User: What chemical problem does this site pose? The target is a glycosyltransferase 2-like domain-containing protein from the Terrabacteria group.

Target: MPQVSIVTPCYNAEKFISKAIDSFRNQTFTDWEYIIVDDGSTDNSAEIVSHYMQLETRLKLVKQSNTGLCITRNNGLKASSP

Starting minibinder: GSLNIVIKVKENYLEIKIKDEEGAIEFRIPFEKPLSEEVEKFLKSLLEELKRAFGAKSVVIEV

Co-folded model of the target and the binder:
Amino acid sequence: MPQVSIVTPCYNAEKFISKAIDSFRNQTFTDWEYIIVDDGSTDNSAEIVSHYMQLETRLKLVKQSNTGLCITRNNGLKASSP
Amino acid sequence: GSLNIVIKVKENYLEIKIKDEEGAIEFRIPFEKPLSEEVEKFLKSLLEELKRAFGAKSVVIEV
């Protein structure tokens, strides 16, 4: 597990989220993870996060709308990786 | 609207909230005490980067 975990509950954060992710990526300390919990965003938040996930493996997206099943589909949350 | 950073220091986590009139983003960062020097340095550097990236001129620390 990483030494630092950062968690954001996210709802319609499109104007903030890229700056947040870039701020973590600019750090010289590397042993962190960033977990974004998307609570049913209707703006471009999830699209922006999904784009960053292709570039940044320490970033994880958990979707929390009307199904909790999205949590188990994120590659960063594989069941065998406690 | 102005943009403010509010930091709440809890027993075992740090809460950083950045807010304007249209929305907010929040970071929750668990930590264990005592903080290692490396983690402490990271948290200080992160706060400075967040202030710069979001253009915040005002940081309020609430206990």
């Amino acid at each position: 597990m990483p030494q630092v975990s950062i968690v954001t509950p996210c709802y319609n954060a499109e104007k903030f989220i890229s700056k947040a992710i870039d701020s973590f990526r600019n750090q010289t300390f590397t042993d962190w993870e960033y977990i974004i919990v998307d609570d049913g965003s209707t703006d471009n938040s999830a699209e922006i996060v999904s784009h960053y996930m292709q570039l940044e493996t320490r970033l994880k997206l958990v979707k929390q709308s009307n199904t909790g099943l999205c949590i188990t589909r994120n590659n960063g949350l594989k069941a065998s990786s406690p | 609207g102005s943009l403010n950073i509010v930091i709440k220091v809890k027993e075992n986590y740090l809460e950083i909230k950045i807010k304007d009139e249209e929305g907010a983003i929040e970071f929750r960062i668990p930590f264990e005490k005592p903080l290692s020097e490396e983690v402490e340095k990271f948290l200080k550097s992160l706060l400075e980067e967040l202030k710069r990236a979001f253009g915040a001129k005002s940081v309020v620390i609430e206990v």

Advisor: A binder must satisfy a strand's backbone hydrogen bonds while covering the hydrophobic side chains beside it. All structures and binding effects here are computed, not measured.

The binder's third strand pairs with target V7 and T8, while its I25 and F27 cover target I6, F16 and F24, among others. Its helix lays F42, L46 and F54 alongside, and its loop residues D20 and E22 form salt bridges with target K15. Each mutant is made from and compared with the reference, the best design so far.

User: Indicate whether E38M+L50K raises, lowers or preserves binding.

Advisor: It sharply lowers predicted binding. In the reference helix, E38 rests on target F29 and L50 grazes target S23. The mutant cannot be placed reliably, so its contacts are unknown. A charge at 50 might disturb the binder's own packing, but neither change is isolated.

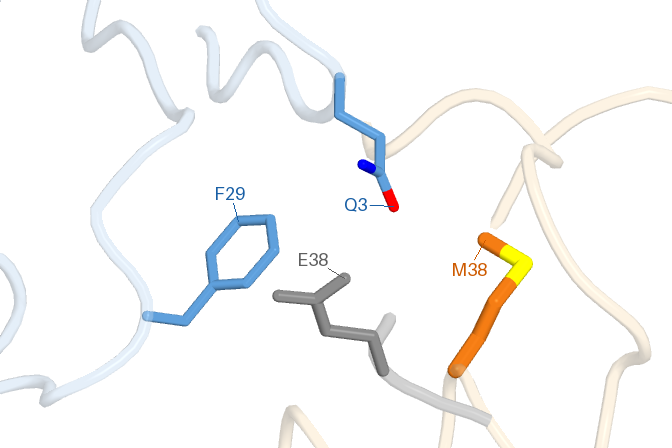
E38M overlaid on the reference pose near target Q3 and F29, with the old side chain gray, the new orange and target residues blue. Each close-up shows one of several predicted models, with close polar atoms joined by dashes; the discussion ignores those that don't recur across predictions.

User: True or false: I25L+E49M would boost affinity.

Advisor: False; predicted affinity falls. On the strand, L25 keeps target T8 and F16 but loses I17. On the helix, M49 leaves target S23 and merely touches N26, where glutamate makes a hydrogen bond. A new backbone bond from binder A53 to target K19 apparently cannot compensate.

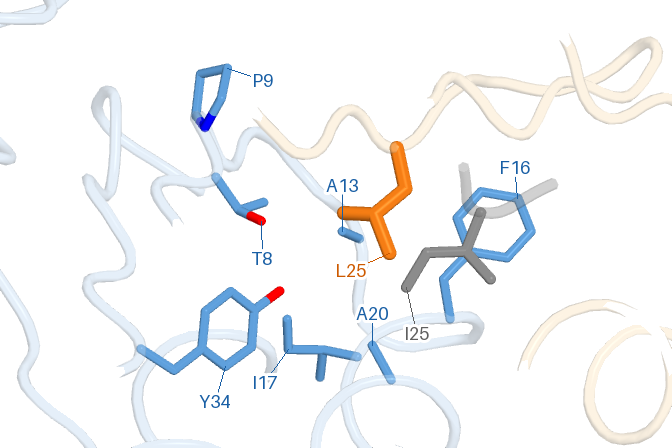
I25L among target T8, F16 and I17.

User: How does E22Q+A53S look for binding?

Advisor: Poor; modelled binding deteriorates. Helix residue S53 gains packing and a backbone hydrogen bond with target K19, but neutral Q22 reduces the loop's salt bridge with target K15 to a hydrogen bond. The lost charge may outweigh the gain.

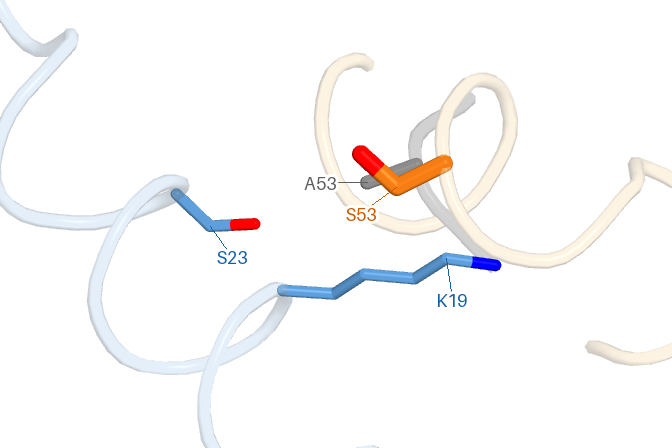
A53S beside target K19 and S23.

User: Would E22L+E38R make the binder better?

Advisor: Probably not; it looks worse. R38 still lies against target F29, but L22 cannot form the salt bridge to target K15. The binder's strand also trades contacts, gaining target P9, C10 and Y11 while losing I17 and the backbone bond to T8. The acidic loop may help hold it in place.

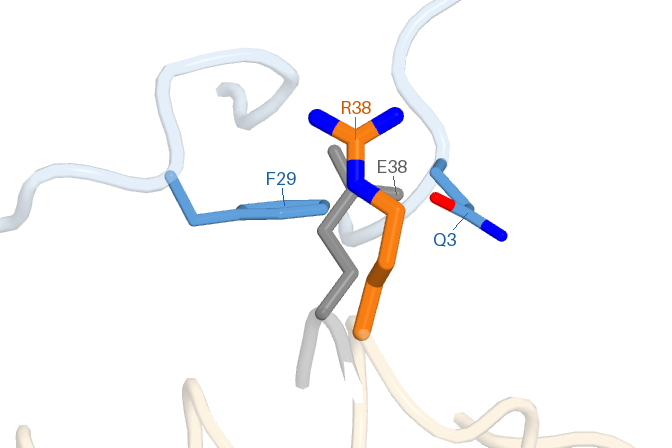
E38R beside target Q3 and F29.

User: Does S36A+F42Y raise, lower or preserve binding?

Advisor: It lowers predicted binding greatly. In the reference, loop residue S36 hydrogen-bonds to target Q3, and F42 sits among target V4, I6, Q27, F29 and W32. The changes remove one hydroxyl and add another, but without a dependable pose, neither can be singled out.

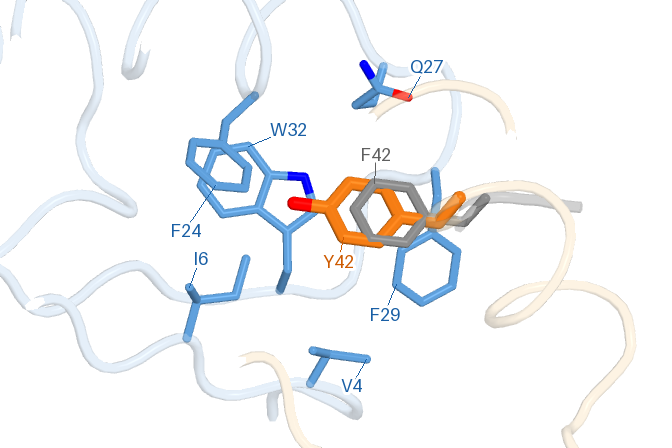
F42Y among target V4, I6, F24, Q27, F29 and W32.

User: True or false: I25V+L46H would strengthen binding.

Advisor: False; computed affinity drops steeply, and no trustworthy pose emerges. Valine shortens the side chain covering target T8, F16 and I17, while histidine brings polarity where L46 meets target S23 and F24. Both could weaken hydrophobic packing.

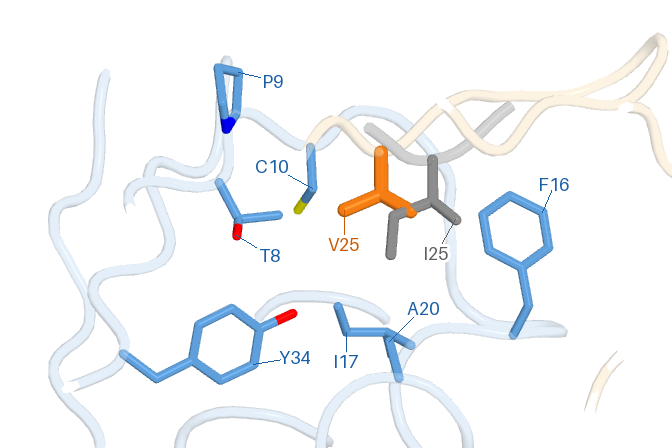
I25V near target T8, F16 and I17.

User: How does E38L+R52T look?

Advisor: Poor, with weaker binding predicted. On the helix, L38 retains target F29, while T52 gives up a marginal touch on target N26. Losses elsewhere may matter more: binder S36, V39 and F42 let go of target Q3, V4 and I6, respectively.

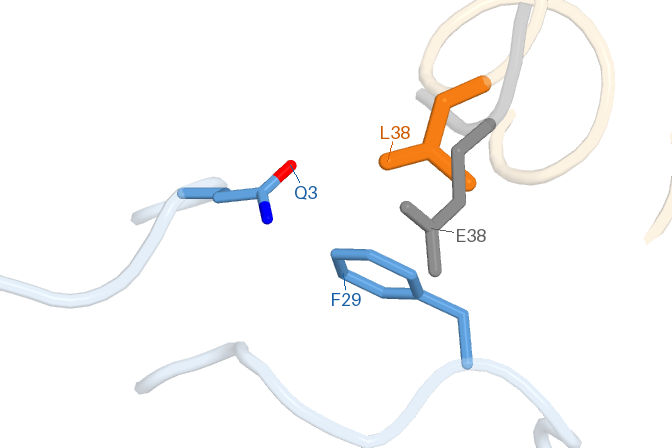
E38L beside target Q3 and F29.

User: Would S36T+E38R improve the binder?

Advisor: Probably not; the prediction is worse. T36 only brushes target Q3, losing serine's hydrogen bond. R38 keeps target F29, and binder P30 picks up target S5. Either branching in the loop or charge reversal on the helix could be responsible.

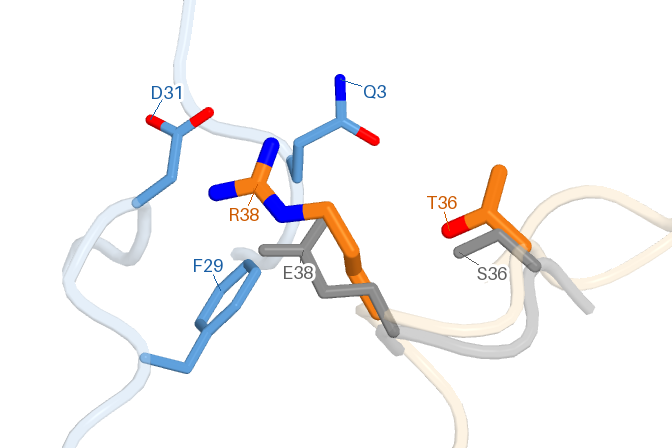
S36T+E38R near target Q3, F29 and D31.

User: Indicate whether A24L+L50N raises, lowers or preserves binding.

Advisor: It lowers expected binding severely, leaving no reliable pose. Strand residue A24 and helix residue L50 hardly reach target F16 and S23, respectively, so direct contacts explain little. Both polar replacements of L50 accompany large losses, suggesting a structural role, though each comes with another change.

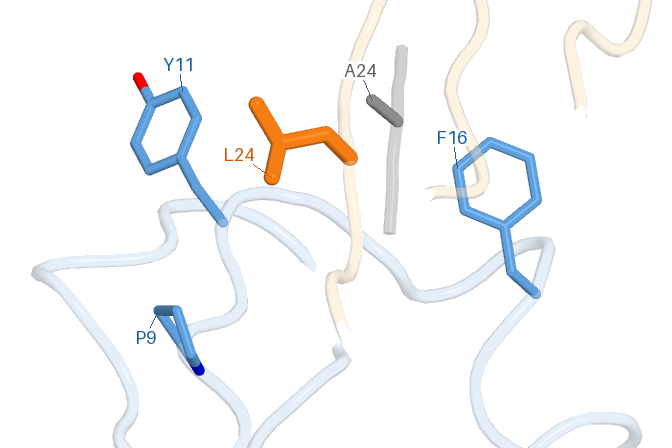
A24L near target P9, Y11 and F16.

User: True or false: E22Q+F42V would boost affinity.

Advisor: False; modelled affinity declines. V42 holds target V4 and F29 but loses I6, Q27 and W32, and binder S36 and V39 lose their contacts too. Valine seems too small for this pocket, although Q22 also forfeits the salt bridge to target K15.

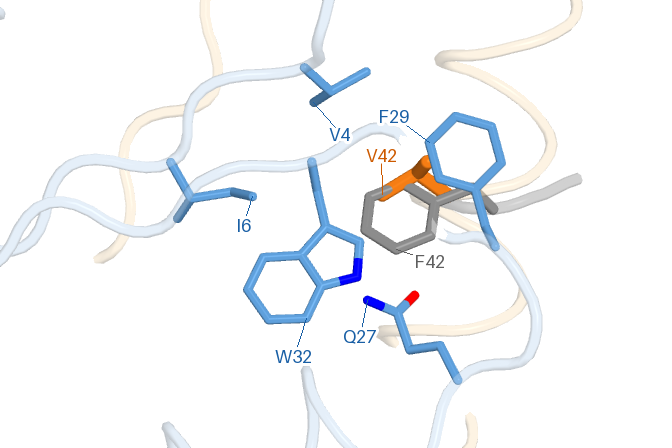
F42V among target V4, I6, Q27, F29 and W32.

User: How does F27V+I29T look for binding?

Advisor: Poor; predicted binding weakens. In the reference strand, F27 covers target I6, A20, F24 and Y34, and I29 meets target I6. Neither replacement keeps a steady contact, and the binder shifts so that its V6 pairs with target V7. Shrinking both probably removes too much hydrophobic surface to anchor the third strand.

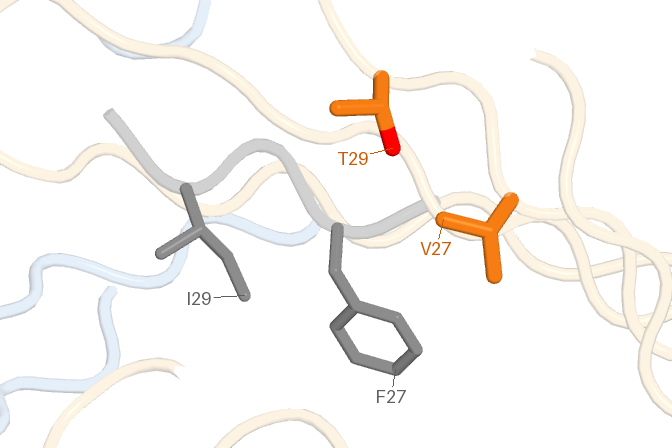
F27V+I29T, with the old binder overlaid on the new pose.

User: Would E26T+R28Y make the binder better?

Advisor: Probably, yes; it is predicted to improve and becomes the reference. Both strand positions keep their backbone bonds to target T8 and V7, and Y28 adds packing against target P9, though binder S36 loses its bond to target Q3. Aromatic rings sit well on proline and threonine favors strands, so either change could help.

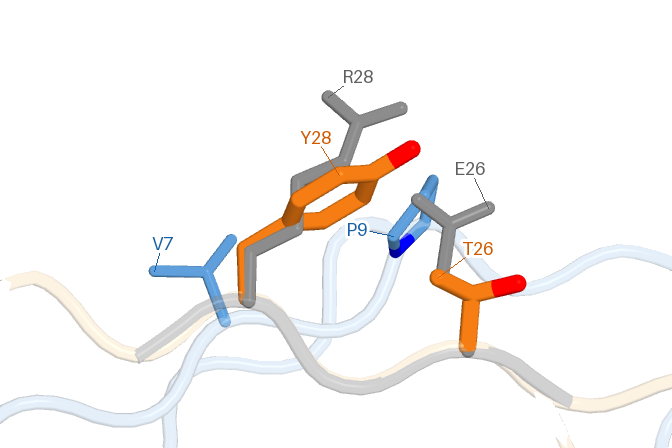
E26T+R28Y beside target V7 and P9.

User: Does I25G+E49R raise, lower or preserve binding?

Advisor: It lowers computed binding. R49 reaches target Q27 and the backbone of target R25 and N26, and binder D20 pairs with target K19. However, G25 loses target T8 and I17 and scarcely meets F16, while binder E22 loses its salt bridge. Glycine's missing bulk and added flexibility plausibly outweigh the polar gains.

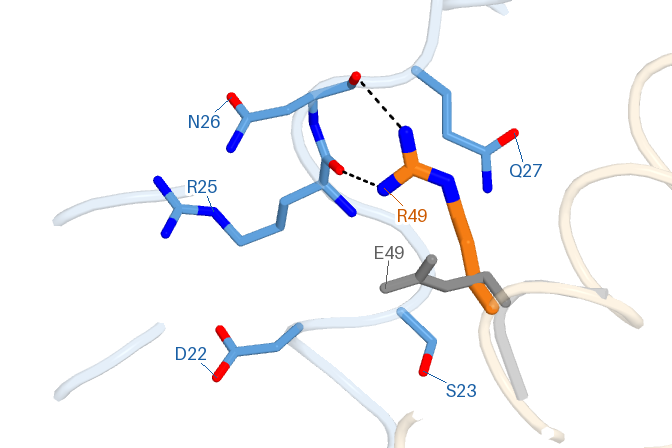
E49R near target S23, R25, N26 and Q27, with the old binder overlaid on the new pose.

User: True or false: G23D+F27I would boost affinity.

Advisor: True, predicted affinity rises, and both changes join the reference. Where glycine only skims target F16, loop residue D23 rests against it and forms a salt bridge with target K15. I27 keeps only target F24, and binder F42 loses target I6. The new charge pair may drive the gain, with isoleucine hydrophobic enough to hold the strand.

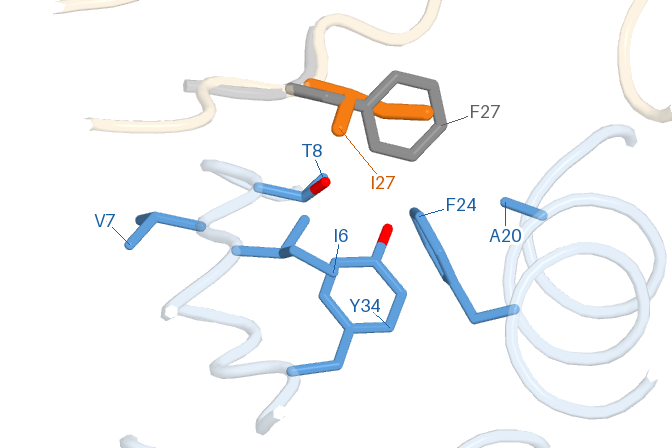
F27I among target I6, A20, F24 and Y34.

User: How does L3M+L46V look?

Advisor: Promising: modelled binding improves, making this the reference. On the first strand, M3 settles against target F16, which leucine hardly reaches. V46 keeps target F24 and exchanges S23 for Q27, while binder I29 and F42 also gain target F24. The smaller valine may let its neighbors close in, though methionine could contribute as much.

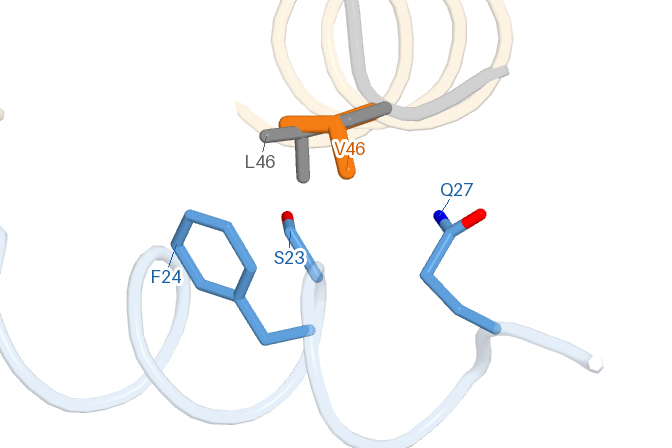
L46V beside target S23, F24 and Q27.

User: Would I25L+F42Y improve the binder?

Advisor: Probably not; predicted binding is about level, so the reference stays. Y42 keeps phenylalanine's contacts and hydrogen-bonds to the backbone of target F24. L25 again loses target I17, and binder T26 and E49 lose their bonds to target T8 and N26. Gains and losses may cancel. Tyrosine appears tolerable here, so the S36A+F42Y result does not show that the pocket always rejects it.

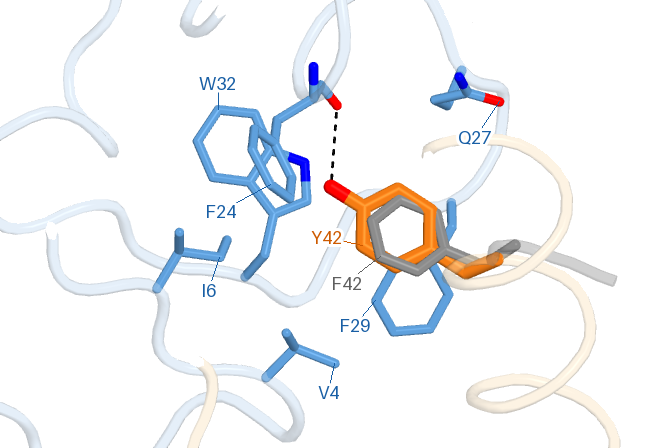
F42Y among target V4, F24, Q27, F29 and W32.

User: Indicate whether I27V+F54V raises, lowers or preserves binding.

Advisor: It lowers expected binding. V27 still touches target F24, but helix residue V54 retains only target K19, losing F16 and A20. Removing that ring is the likelier cause, despite binder I18 gaining target F16, but the changes are not separated.

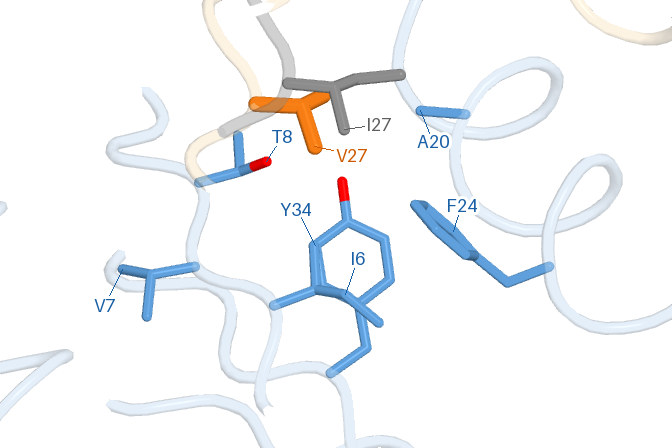
I27V near target I6, A20, F24 and Y34.

User: Which design is best overall, and what does this target want?

Advisor: The best carries L3M+G23D+E26T+F27I+R28Y+L46V. It is predicted to bind far better than the start, with a confidently modelled interface.

Final design: GSMNIVIKVKENYLEIKIKDEEDAITIYIPFEKPLSEEVEKFLKSVLEELKRAFGAKSVVIEV

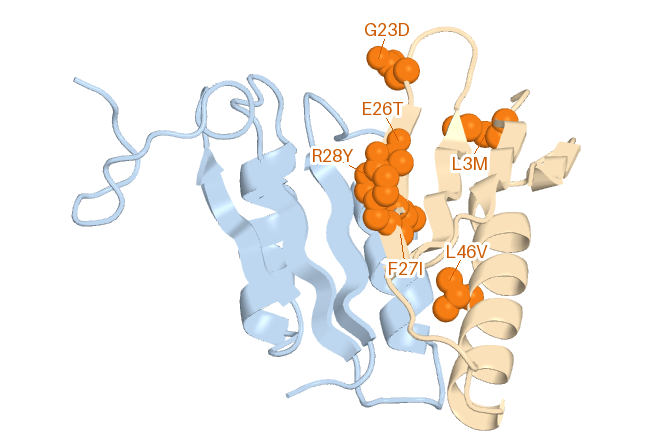
The final complex, with the target pale blue, the binder pale orange and changed side chains as orange spheres.

The predictions favor a strand whose backbone pairs with target V7 and T8, here through binder Y28 and T26, with the tyrosine ring over target P9. Beside it they favor hydrophobic coverage: binder M3, I25 and F54 around target F16, and binder I27, I29, F42 and V46 around target F24. Large rings appear to suit binder positions 42 and 54, whereas branched aliphatic side chains suffice at 27 and 46. At the edges, they favor acidic binder residues 20 and 23 facing target K15, and polar S45 and E49 bonding to target Q27 and N26.

They disfavor shrinking binder positions 25, 42 or 54, trimming 27 and 29 together, putting polar residues at 46 or 50, and removing the acid at 22 or 38. Because every mutant combines two changes, these preferences for individual positions remain inferences.